Design review of a minibinder against a bacterial amino acid racemase

A proline, at the end of a loop bearing a pair of adjacent glutamates, was the landmark of this site on a bacterial amino acid racemase. That loop and a neighbouring glutamate-rich helix formed the surface facing a 93-residue minibinder. All structures, gains, losses and neutral effects described here were computed, not measured.

Target sequence: MAEAKHIGILMHSAEGALLCHRTAVHEGIRRMGPHNHPKITMSGRAMRHALAAWEAGDHASIRALFAEDAEALAAAGCDFFVLPDNSAHIALEAAGDPLPLPCLHIGEVVGDIAAERGFAKVGVLGTRWTMMGPVYAGAFERRGIGWTTPEAATQDRLHDIIMDELCLGRFERESIAFYERAIEGLAEAGCDAVALVCTEIPLIISEENSALPVLDSTRLLAVAAVDVALGERPMPSWRGGPVGG

Starting binder: MSEFFRRDARELLRRGDVRDPEAIFELFRRLYGRDDEERLRELSERVLRAFFMNFMRILRRYFPAFRRIPDFDRFAEEQWRDFLRLFRERFGN

This is the structural model for those sequences.
């Protein structure tokens, strides 16, 4: 039997990286048996080192930091890496030299899975930055999948709930209901799935309280990484830069 | 998925036919109507159908009896017709 590929996890969002790691371990155990999973290396710097560049919109500088972090993963023997941070993919998509390892793109993974499952129109829930950003719009449009977000006032409240409650470990019933109503609104608008493109939303939304099938971006990325490691998904060829072709 | 829901579902499905519309309706009520059944009455048919189809996917994911059903999409459509009839009878829509 071929040896499983070595998964690299580039930590930008600490919570995203931890969730991705835990999910990959659990999926490995499910697929490979007790106490067994692919080799995983996680590496990255504290978010504070990138804050000024994010505030300035300097995606090239952020991409350079990711390239350095990917070099550490390559030195550890990783065959490819993931970055479990949705908005950070804006920086990975910036033009530049090829990254030192192939990367499994979070939006492309979600897009592939949506297409595989036959979804025609996907609602997108996340922070304001992710709902209005180019990553998921691009991924769905490249696959001929419709997409939408809630209206602006709803987006603002969804964003504030993430930033002011979920990120602080608070799960207010009223805020959970607001997310549940937002998903119902997406269903009414004709969506047949909802993509959760922020790591904190799955803390309050699951298949059990959603009107729509849930595409949990971070967990799907982790499972796709295990699929690559086990040879059930092709090794990625993308090494950063513009997606598509 | 809640362990209480899984246990209840196993018990209900063990006693009856997995194709029984009454059993499926009761499981739906326990999953989505647990906190506020009046909320279910307020749903448009489009949203209710979205909940129902997602519920059928949950049943297939977690219960072998549903995974063994050939042509599950067709089964789900047949169950939706029965579910909608029961829903209208019980909630007056």
């Amino acid at each position: 039997m071929a040896e499983a590929k070595h998964i690299g996890i580039l930590m930008h969002s600490a919570e995203g990286a931890l969730l991705c790691h835990r999910t990959a371990v659990h999926e490995g155990i499910r697929r490979m048996g007790p106490h067994n999973h692919p080799k995983i290396t996680m590496s990255g710097r504290a978010m504070r080192h990138a804050l000024a560049a994010w505030e300035a919109g300097d995606h090239a500088s952020i991409r350079a930091l990711f390239a350095e972090d990917a070099e550490a993963l390559a030195a550890a023997g990783c065959d490819f890496f993931v970055l479990p941070d949705n908005s950070a993919h804006i920086a990975l998509e910036a033009a530049g030299d090829p990254l030192p390892l192939p990367c499994l793109h979070i939006g492309e993974v979600v897009g592939d899975i949506a297409a595989e499952r036959g979804f025609a129109k996907v609602g997108v829930l996340g922070t304001r930055w992710t709902m209005m950003g180019p990553v998921y719009a691009g991924a769905f449009e490249r696959r001929g999948i419709g997409w939408t977000t809630p209206e602006a006032a709803t987006q603002d409240r969804l964003h504030d709930i993430i930033m002011d409650e979920l990120c602080l470990g608070r799960f207010e019933r009223e805020s959970i209901a607001f997310y549940e109503r937002a998903i119902e609104g997406l269903a009414e608008a004709g969506c047949d799935a909802v993509a959760l493109v922020c790591t904190e939303i799955p803390l309050i939304i699951s298949e059990e309280n959603s009107a729509l099938p849930v595409l949990d971006s971070t967990r799907l990325l982790a499972v796709a990484a295990v699929d690559v490691a086990l040879g059930e998904r092709p090794m990625p060829s993308w090494r950063g830069g513009p997606v598509g072709g | 998925m809640s362990e209480f829901f899984r246990r209840d579902a196993r018990e209900l499905l063990r006693r009856g036919d997995v194709r029984d519309p009454e059993a499926i309706f009761e499981l739906f009520r326990r999953l989505y109507g647990r906190d506020d059944e009046e909320r279910l009455r307020e749903l448009s048919e489009r949203v209710l159908r979205a909940f129902f189809m997602n519920f059928m996917r949950i049943l297939r994911r977690y219960f072998p009896a549903f995974r063994r059903i050939p042509d599950f999409d067709r089964f789900a459509e047949e169950q939706w017709r029965d579910f909608l009839r029961l829903f209208r009878e019980r909630f007056g829509n």

The binder initially made most of its contacts through helix 4, which ran from the target's Glu184 and Glu188 to its loop of Glu207 to Pro213. Each mutant was built on the best design so far, called the baseline, and compared with it. Mutated residues are always the binder's, and their contact partners the target's.

Mutant 1. Asp35 to Tyr changed a loop residue with no steady target contact. Predicted binding was greatly reduced. The tyrosine hydrogen-bonded to Glu184 and lay against Asn209, while the binder's Tyr62 lost its hydrogen bond to Glu207. The new contacts may have shifted the binder, though they do not explain so large a loss.

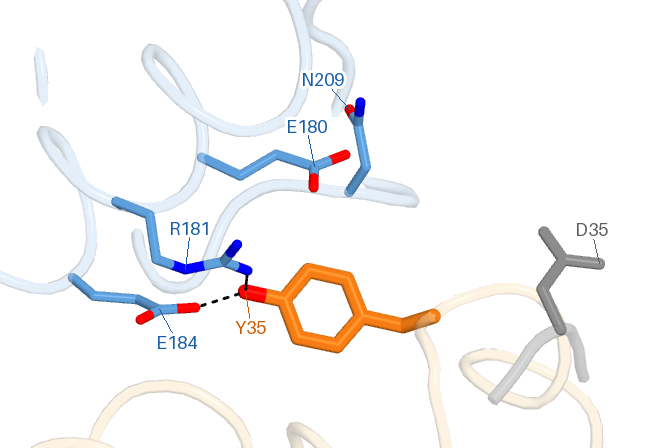
Asp35 to Tyr, overlaid near Glu184 and Asn209, with the old side chain gray, the new one orange and target residues blue. Dashes in these pictures mark polar contacts in a single prediction; some don't hold up in repeat predictions, and the text doesn't count them.

Mutant 2. Ser44 to Gly altered a loop residue that hydrogen-bonded to Glu188, and Arg57 to Phe a helix 4 residue resting on Pro213. This mutant was far less likely to bind, by the model, and had no reliable placement. Losing either the hydroxyl or a positive charge near an acidic surface could have been responsible.

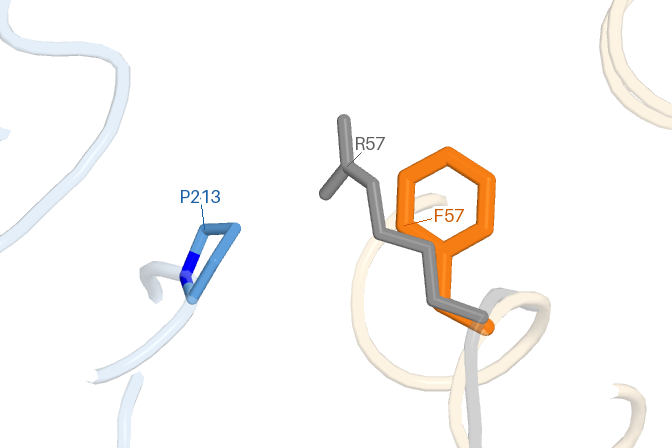
Arg57 to Phe, overlaid on the baseline pose beside Pro213.

Mutant 3. Phe51 to Leu and Arg61 to Lys both fell in helix 4, where the ring touched Glu184, Ser210 and Ala211 and the arginine lay against Glu207 in a salt bridge. The pair was disfavored by the calculation. Lysine kept the salt bridge, but leucine reached only Ala211, and the binder's Asn54 lost its hydrogen bond to the Leu212 backbone. Thinner packing was a plausible cause, although neither mutation was isolated.

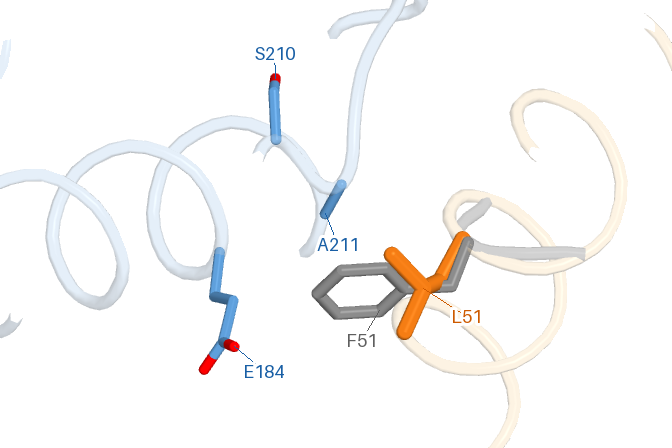
Phe51 to Leu, with Glu184, Ser210 and Ala211.

Mutant 4. Tyr32 to Phe removed a hydroxyl from a helix 2 residue that only grazed Glu207, Glu208 and Ser210. Predicted binding was essentially unchanged, and the starting design remained the baseline. Phenylalanine settled against Glu208, while the bond from the binder's Asn54 to the Leu212 backbone was lost. The hydroxyl appeared dispensable.

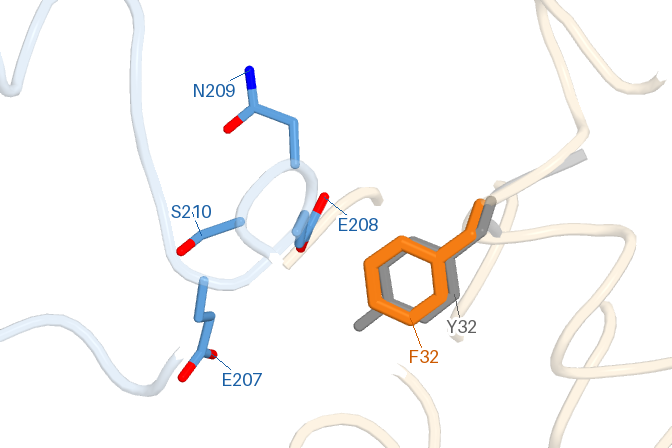
Tyr32 to Phe, beside the target loop from Glu207 to Ser210.

Mutant 5. Phe51 to Tyr added a hydroxyl to the ring lying against Glu184, Ser210 and Ala211. It was predicted to stabilize the complex and became the baseline. Tyrosine kept that packing and hydrogen-bonded to Glu184, and the binder's Ala50 came into contact with Ala211. Offering the carboxylate a donor while preserving the ring probably helped in this background.

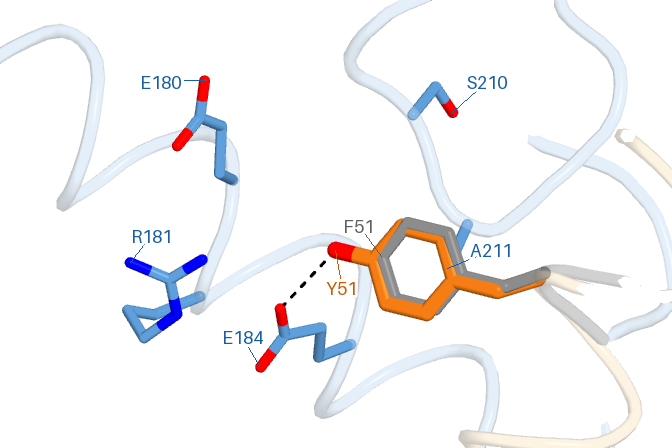
Phe51 to Tyr, with Glu184, Ser210 and Ala211.

Mutant 6. Asn54 to Gln lengthened a helix 4 side chain that touched Pro213 and hydrogen-bonded to the backbone of Glu207 and Ser210. The result was a predicted gain, and the mutation was carried forward. Glutamine kept those bonds, added others to the Leu212 backbone and the Glu207 side chain, and nestled against Ala211, Leu212 and Pro213. Elsewhere on the binder, Ile58 gained contact with Glu208 and Arg61 lost its salt bridge to Glu207. The extra methylene seemed to seat the amide more fully in the loop.

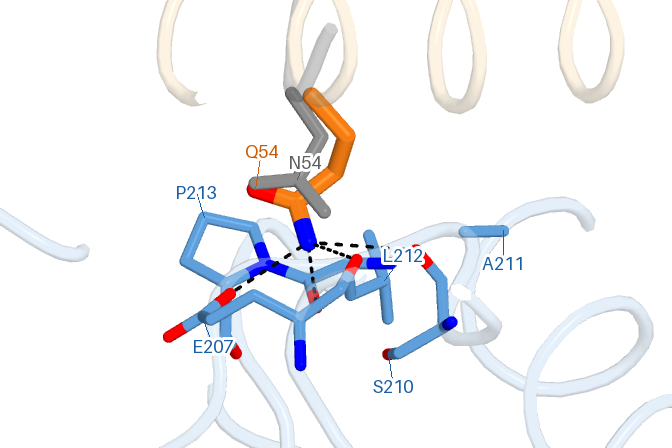
Asn54 to Gln, with Glu207 and the stretch from Ser210 to Pro213.

Mutant 7. Gln54 to Val replaced the amide bonded to Glu207, Ser210 and Leu212 with a short, branched hydrocarbon. The calculation strongly disfavored it and found no convincing pose. Valine's side chain cannot hydrogen-bond, so it would presumably have left the loop's backbone groups without a partner.

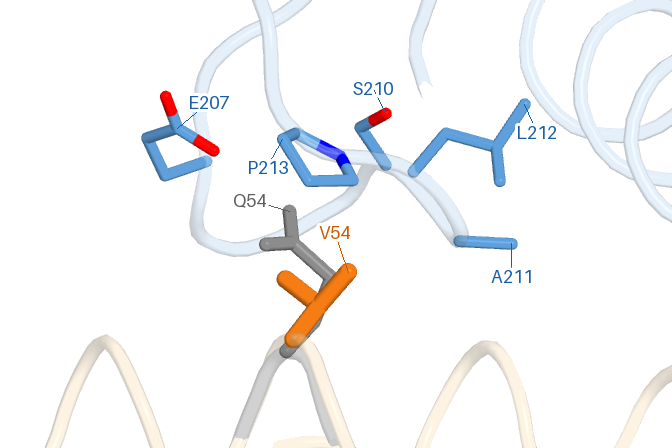
Gln54 to Val, overlaid on the baseline pose near Glu207, Ser210, Leu212 and Pro213.

Mutant 8. Tyr51 to Trp enlarged the ring that bonded to Glu184 and touched Ser210 and Ala211. A large predicted loss followed, with the binder's position left uncertain. The indole was probably too bulky for the space between the target's helix and loop.

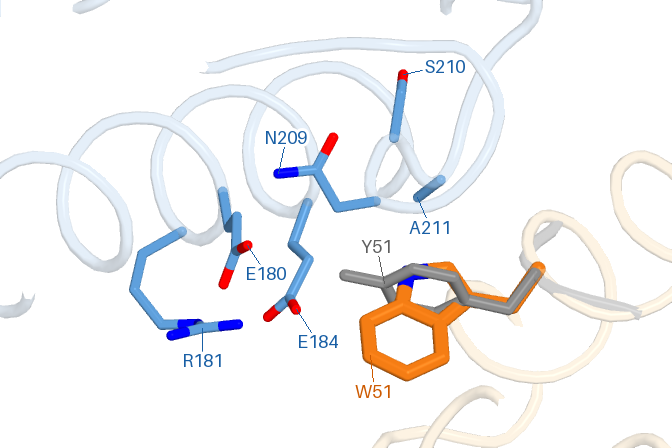
Tyr51 to Trp, overlaid on the baseline pose among Glu184, Ser210 and Ala211.

Mutant 9. Met1 to Leu changed the N-terminal residue, which by then only brushed Glu208, and Tyr51 to Leu replaced the ring spanning Glu184, Ser210 and Ala211. Predicted binding was reduced. Leu1 touched Glu208 and Asn209, but Leu51 retained only Ala211. Elsewhere on the binder, Ala50 left Ala211, Tyr62 packed against Glu208, and Arg34 approached the like-charged Arg173. The echo of mutant 3 suggested that leucine underfilled position 51, though it again had a companion mutation.

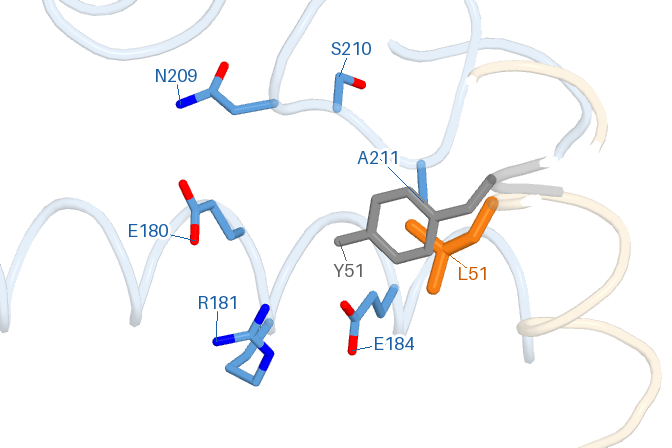
Tyr51 to Leu, with Glu184, Ser210 and Ala211.

Mutant 10. Arg61 to Glu reversed the charge of a residue now only marginally in contact with Glu207. The mutation was predicted to destabilize the complex severely, and no dependable pose emerged. Repulsion from Glu207 and Glu208 was the likely reason, since charge can matter without close contact.

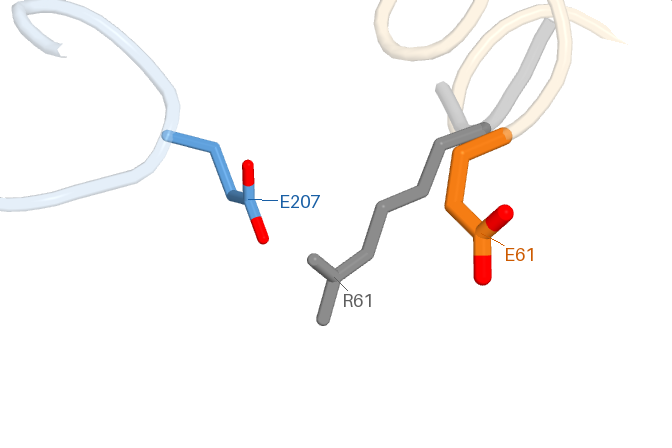
Arg61 to Glu, overlaid on the baseline pose near Glu207.

Mutant 11. Gly16 to Val changed a loop residue without steady target contact, and Leu31 to Phe a helix 2 residue that scarcely reached Glu208. This mutant was more likely to bind, by the model, and both mutations entered the baseline. Val16 still had no steady contact, whereas Phe31 packed against Glu208, as did the binder's Phe5, and its Ser2 backbone formed a hydrogen bond there. Enclosing that glutamate may have helped, but an effect of Val16 on the fold could not be excluded.

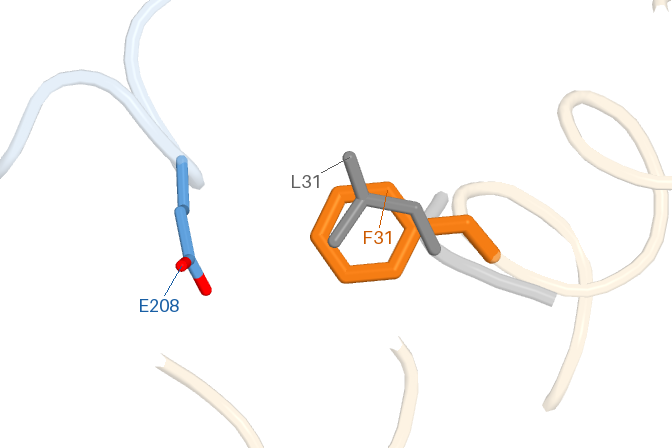
Leu31 to Phe, beside Glu208.

Mutant 12. Arg57 to Gln put a shorter, neutral side chain in place of the one resting on Pro213. Predicted binding fell sharply, and the model could not place the binder with confidence. Arginine may have supplied both reach to the proline and charge suited to the acidic site. Its replacement could also have sufficed to explain mutant 2.

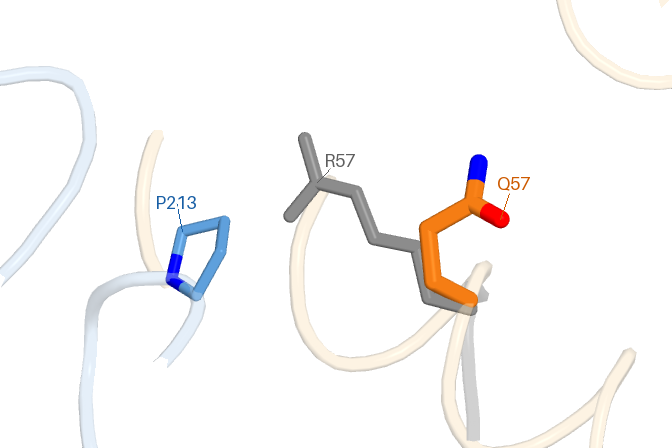
Arg57 to Gln, overlaid on the baseline pose beside Pro213.

Mutant 13. Ile58 to Met swapped the branched helix 4 side chain touching Glu208 for a flexible one. The calculation was about neutral, so isoleucine stayed. Methionine made the same contact, suggesting that either nonpolar shape could serve.

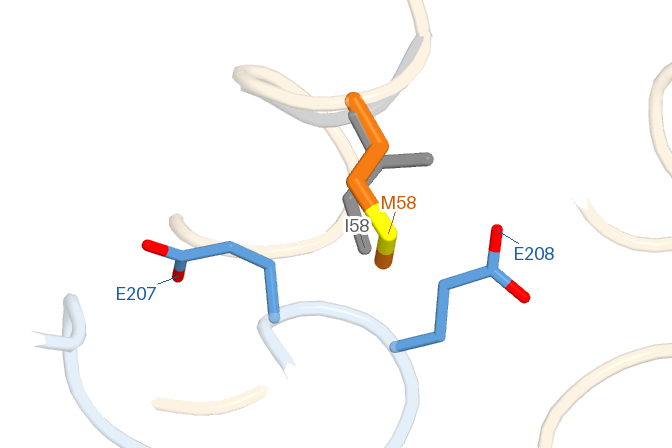
Ile58 to Met, with Glu207 and Glu208.

Mutant 14. Arg46 to Tyr and Tyr62 to Gln altered opposite ends of helix 4, where the arginine lay against Ala187 and Glu188 and the tyrosine now hydrogen-bonded to Glu208. Together they gave a large predicted loss and no trustworthy pose. Removing a positive charge or shortening a hydrogen-bond donor could each have contributed.

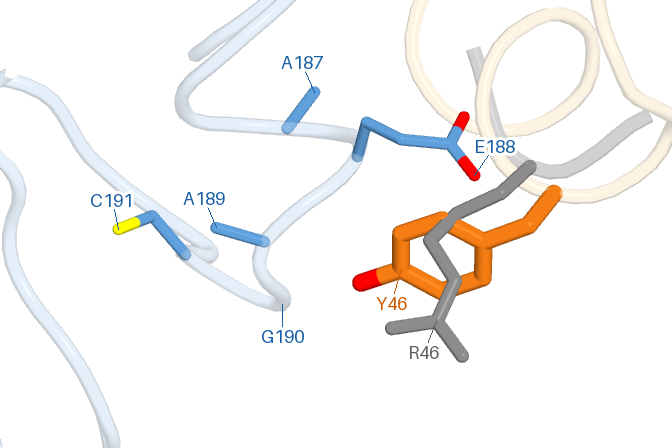
Arg46 to Tyr, overlaid on the baseline pose near Ala187 and Glu188.

Mutant 15. Val47 to Asn introduced an amide at a helix 4 position tucked against Glu184 and Glu188. The binder became much less likely to bind, by the model, and lacked a well-defined pose. Valine probably covered the glutamates' methylene groups, a job ill suited to polar asparagine, which also tends to weaken helices.

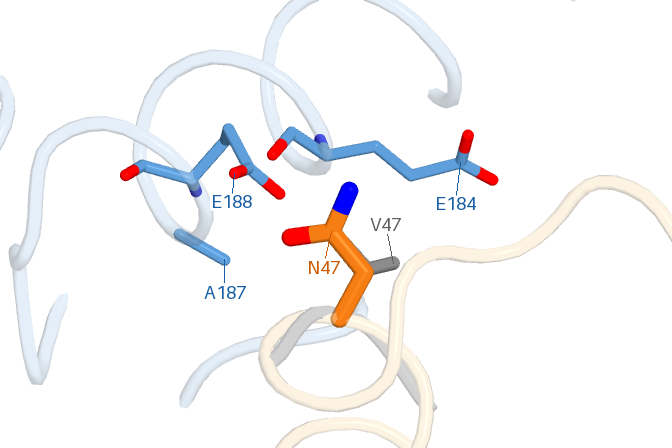
Val47 to Asn, overlaid on the baseline pose with Glu184, Ala187 and Glu188.

Mutant 16. Arg46 to Glu reversed the charge next to Ala187 and Glu188. It was predicted to destabilize the complex. The new glutamate still touched Glu188 but no longer Ala187, so shorter reach and like-charge repulsion were both plausible costs.

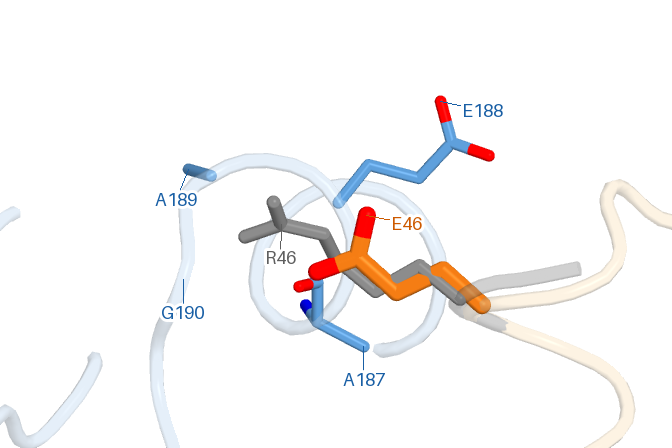
Arg46 to Glu, beside the target stretch from Ala187 to Gly190.

Mutant 17. Ser2 to Asn changed a residue bonded to Glu208 through both backbone and side chain, and Ala50 to Ile enlarged one in contact with Ala211. The pair was heavily disfavored by the calculation, with no credible pose. Isoleucine may have crowded a close approach, or asparagine may have disturbed the N-terminal hydrogen bonds.

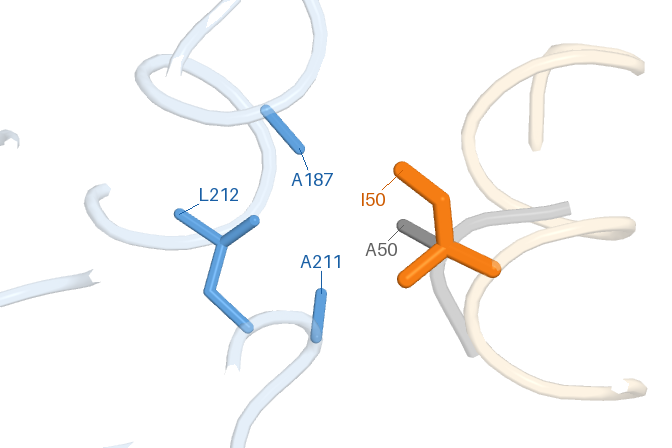
Ala50 to Ile, with Ala187, Ala211 and Leu212.

Mutant 18. Tyr51 to Phe removed the hydroxyl bonded to Glu184 from the ring that also touched Ser210 and Ala211. Predicted binding was about the same, and tyrosine was retained. Phenylalanine still packed against Glu184 and Ala211, without the hydrogen bond or the Ser210 contact. The hydroxyl seemed to matter less than in mutant 5, perhaps because later mutations helped hold the binder in place.

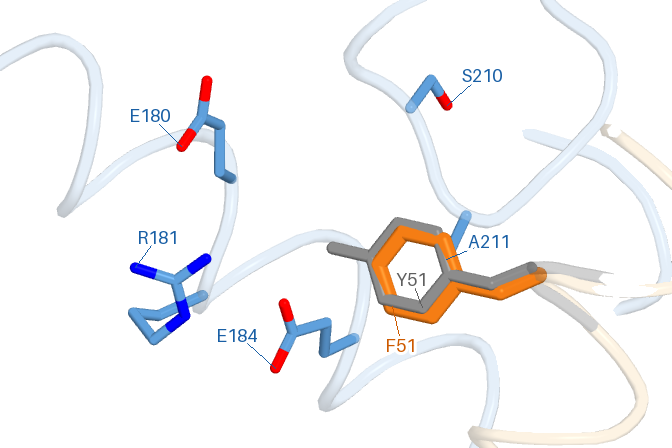
Tyr51 to Phe, with Glu184, Ser210 and Ala211.

The best design overall was mutant 11, carrying Gly16 to Val, Leu31 to Phe, Phe51 to Tyr and Asn54 to Gln. Its interface was modelled with confidence, and its predicted binding was greatly improved over the start.

Final binder: MSEFFRRDARELLRRVDVRDPEAIFELFRRFYGRDDEERLRELSERVLRAYFMQFMRILRRYFPAFRRIPDFDRFAEEQWRDFLRLFRERFGN

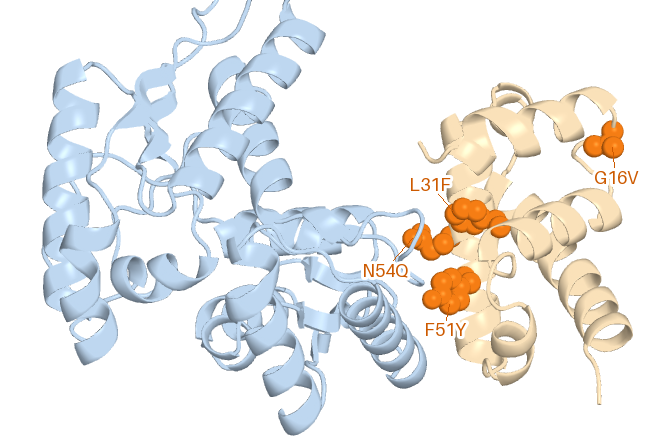
The whole final complex, with the target pale blue, the binder pale orange and side chains that differ from the start as orange spheres.

The predictions favored a binder whose helix 4 carried the interface. Position 54 called for an amide that could bond to the target's loop backbone, with glutamine ahead of asparagine. Position 51 suited a single aromatic ring between Glu184 and Ala211, with tyrosine's advantage over phenylalanine depending on the background. Valine was preferred at 47, arginine at 46, 57 and 61, and either isoleucine or methionine at 58.

The binder's Ser2, Phe5, Phe31 and Tyr62 surrounded Glu208, Ala50 met Ala211, and Ser44 bonded to Glu188, but none of these was tested alone. Its Arg39, salt-bridged to Glu184, was never varied. The calculations argued against glutamate at 46 or 61, valine at 54, tryptophan at 51, asparagine at 47, glutamine at 57 and tyrosine at 35, and less directly against leucine at 51.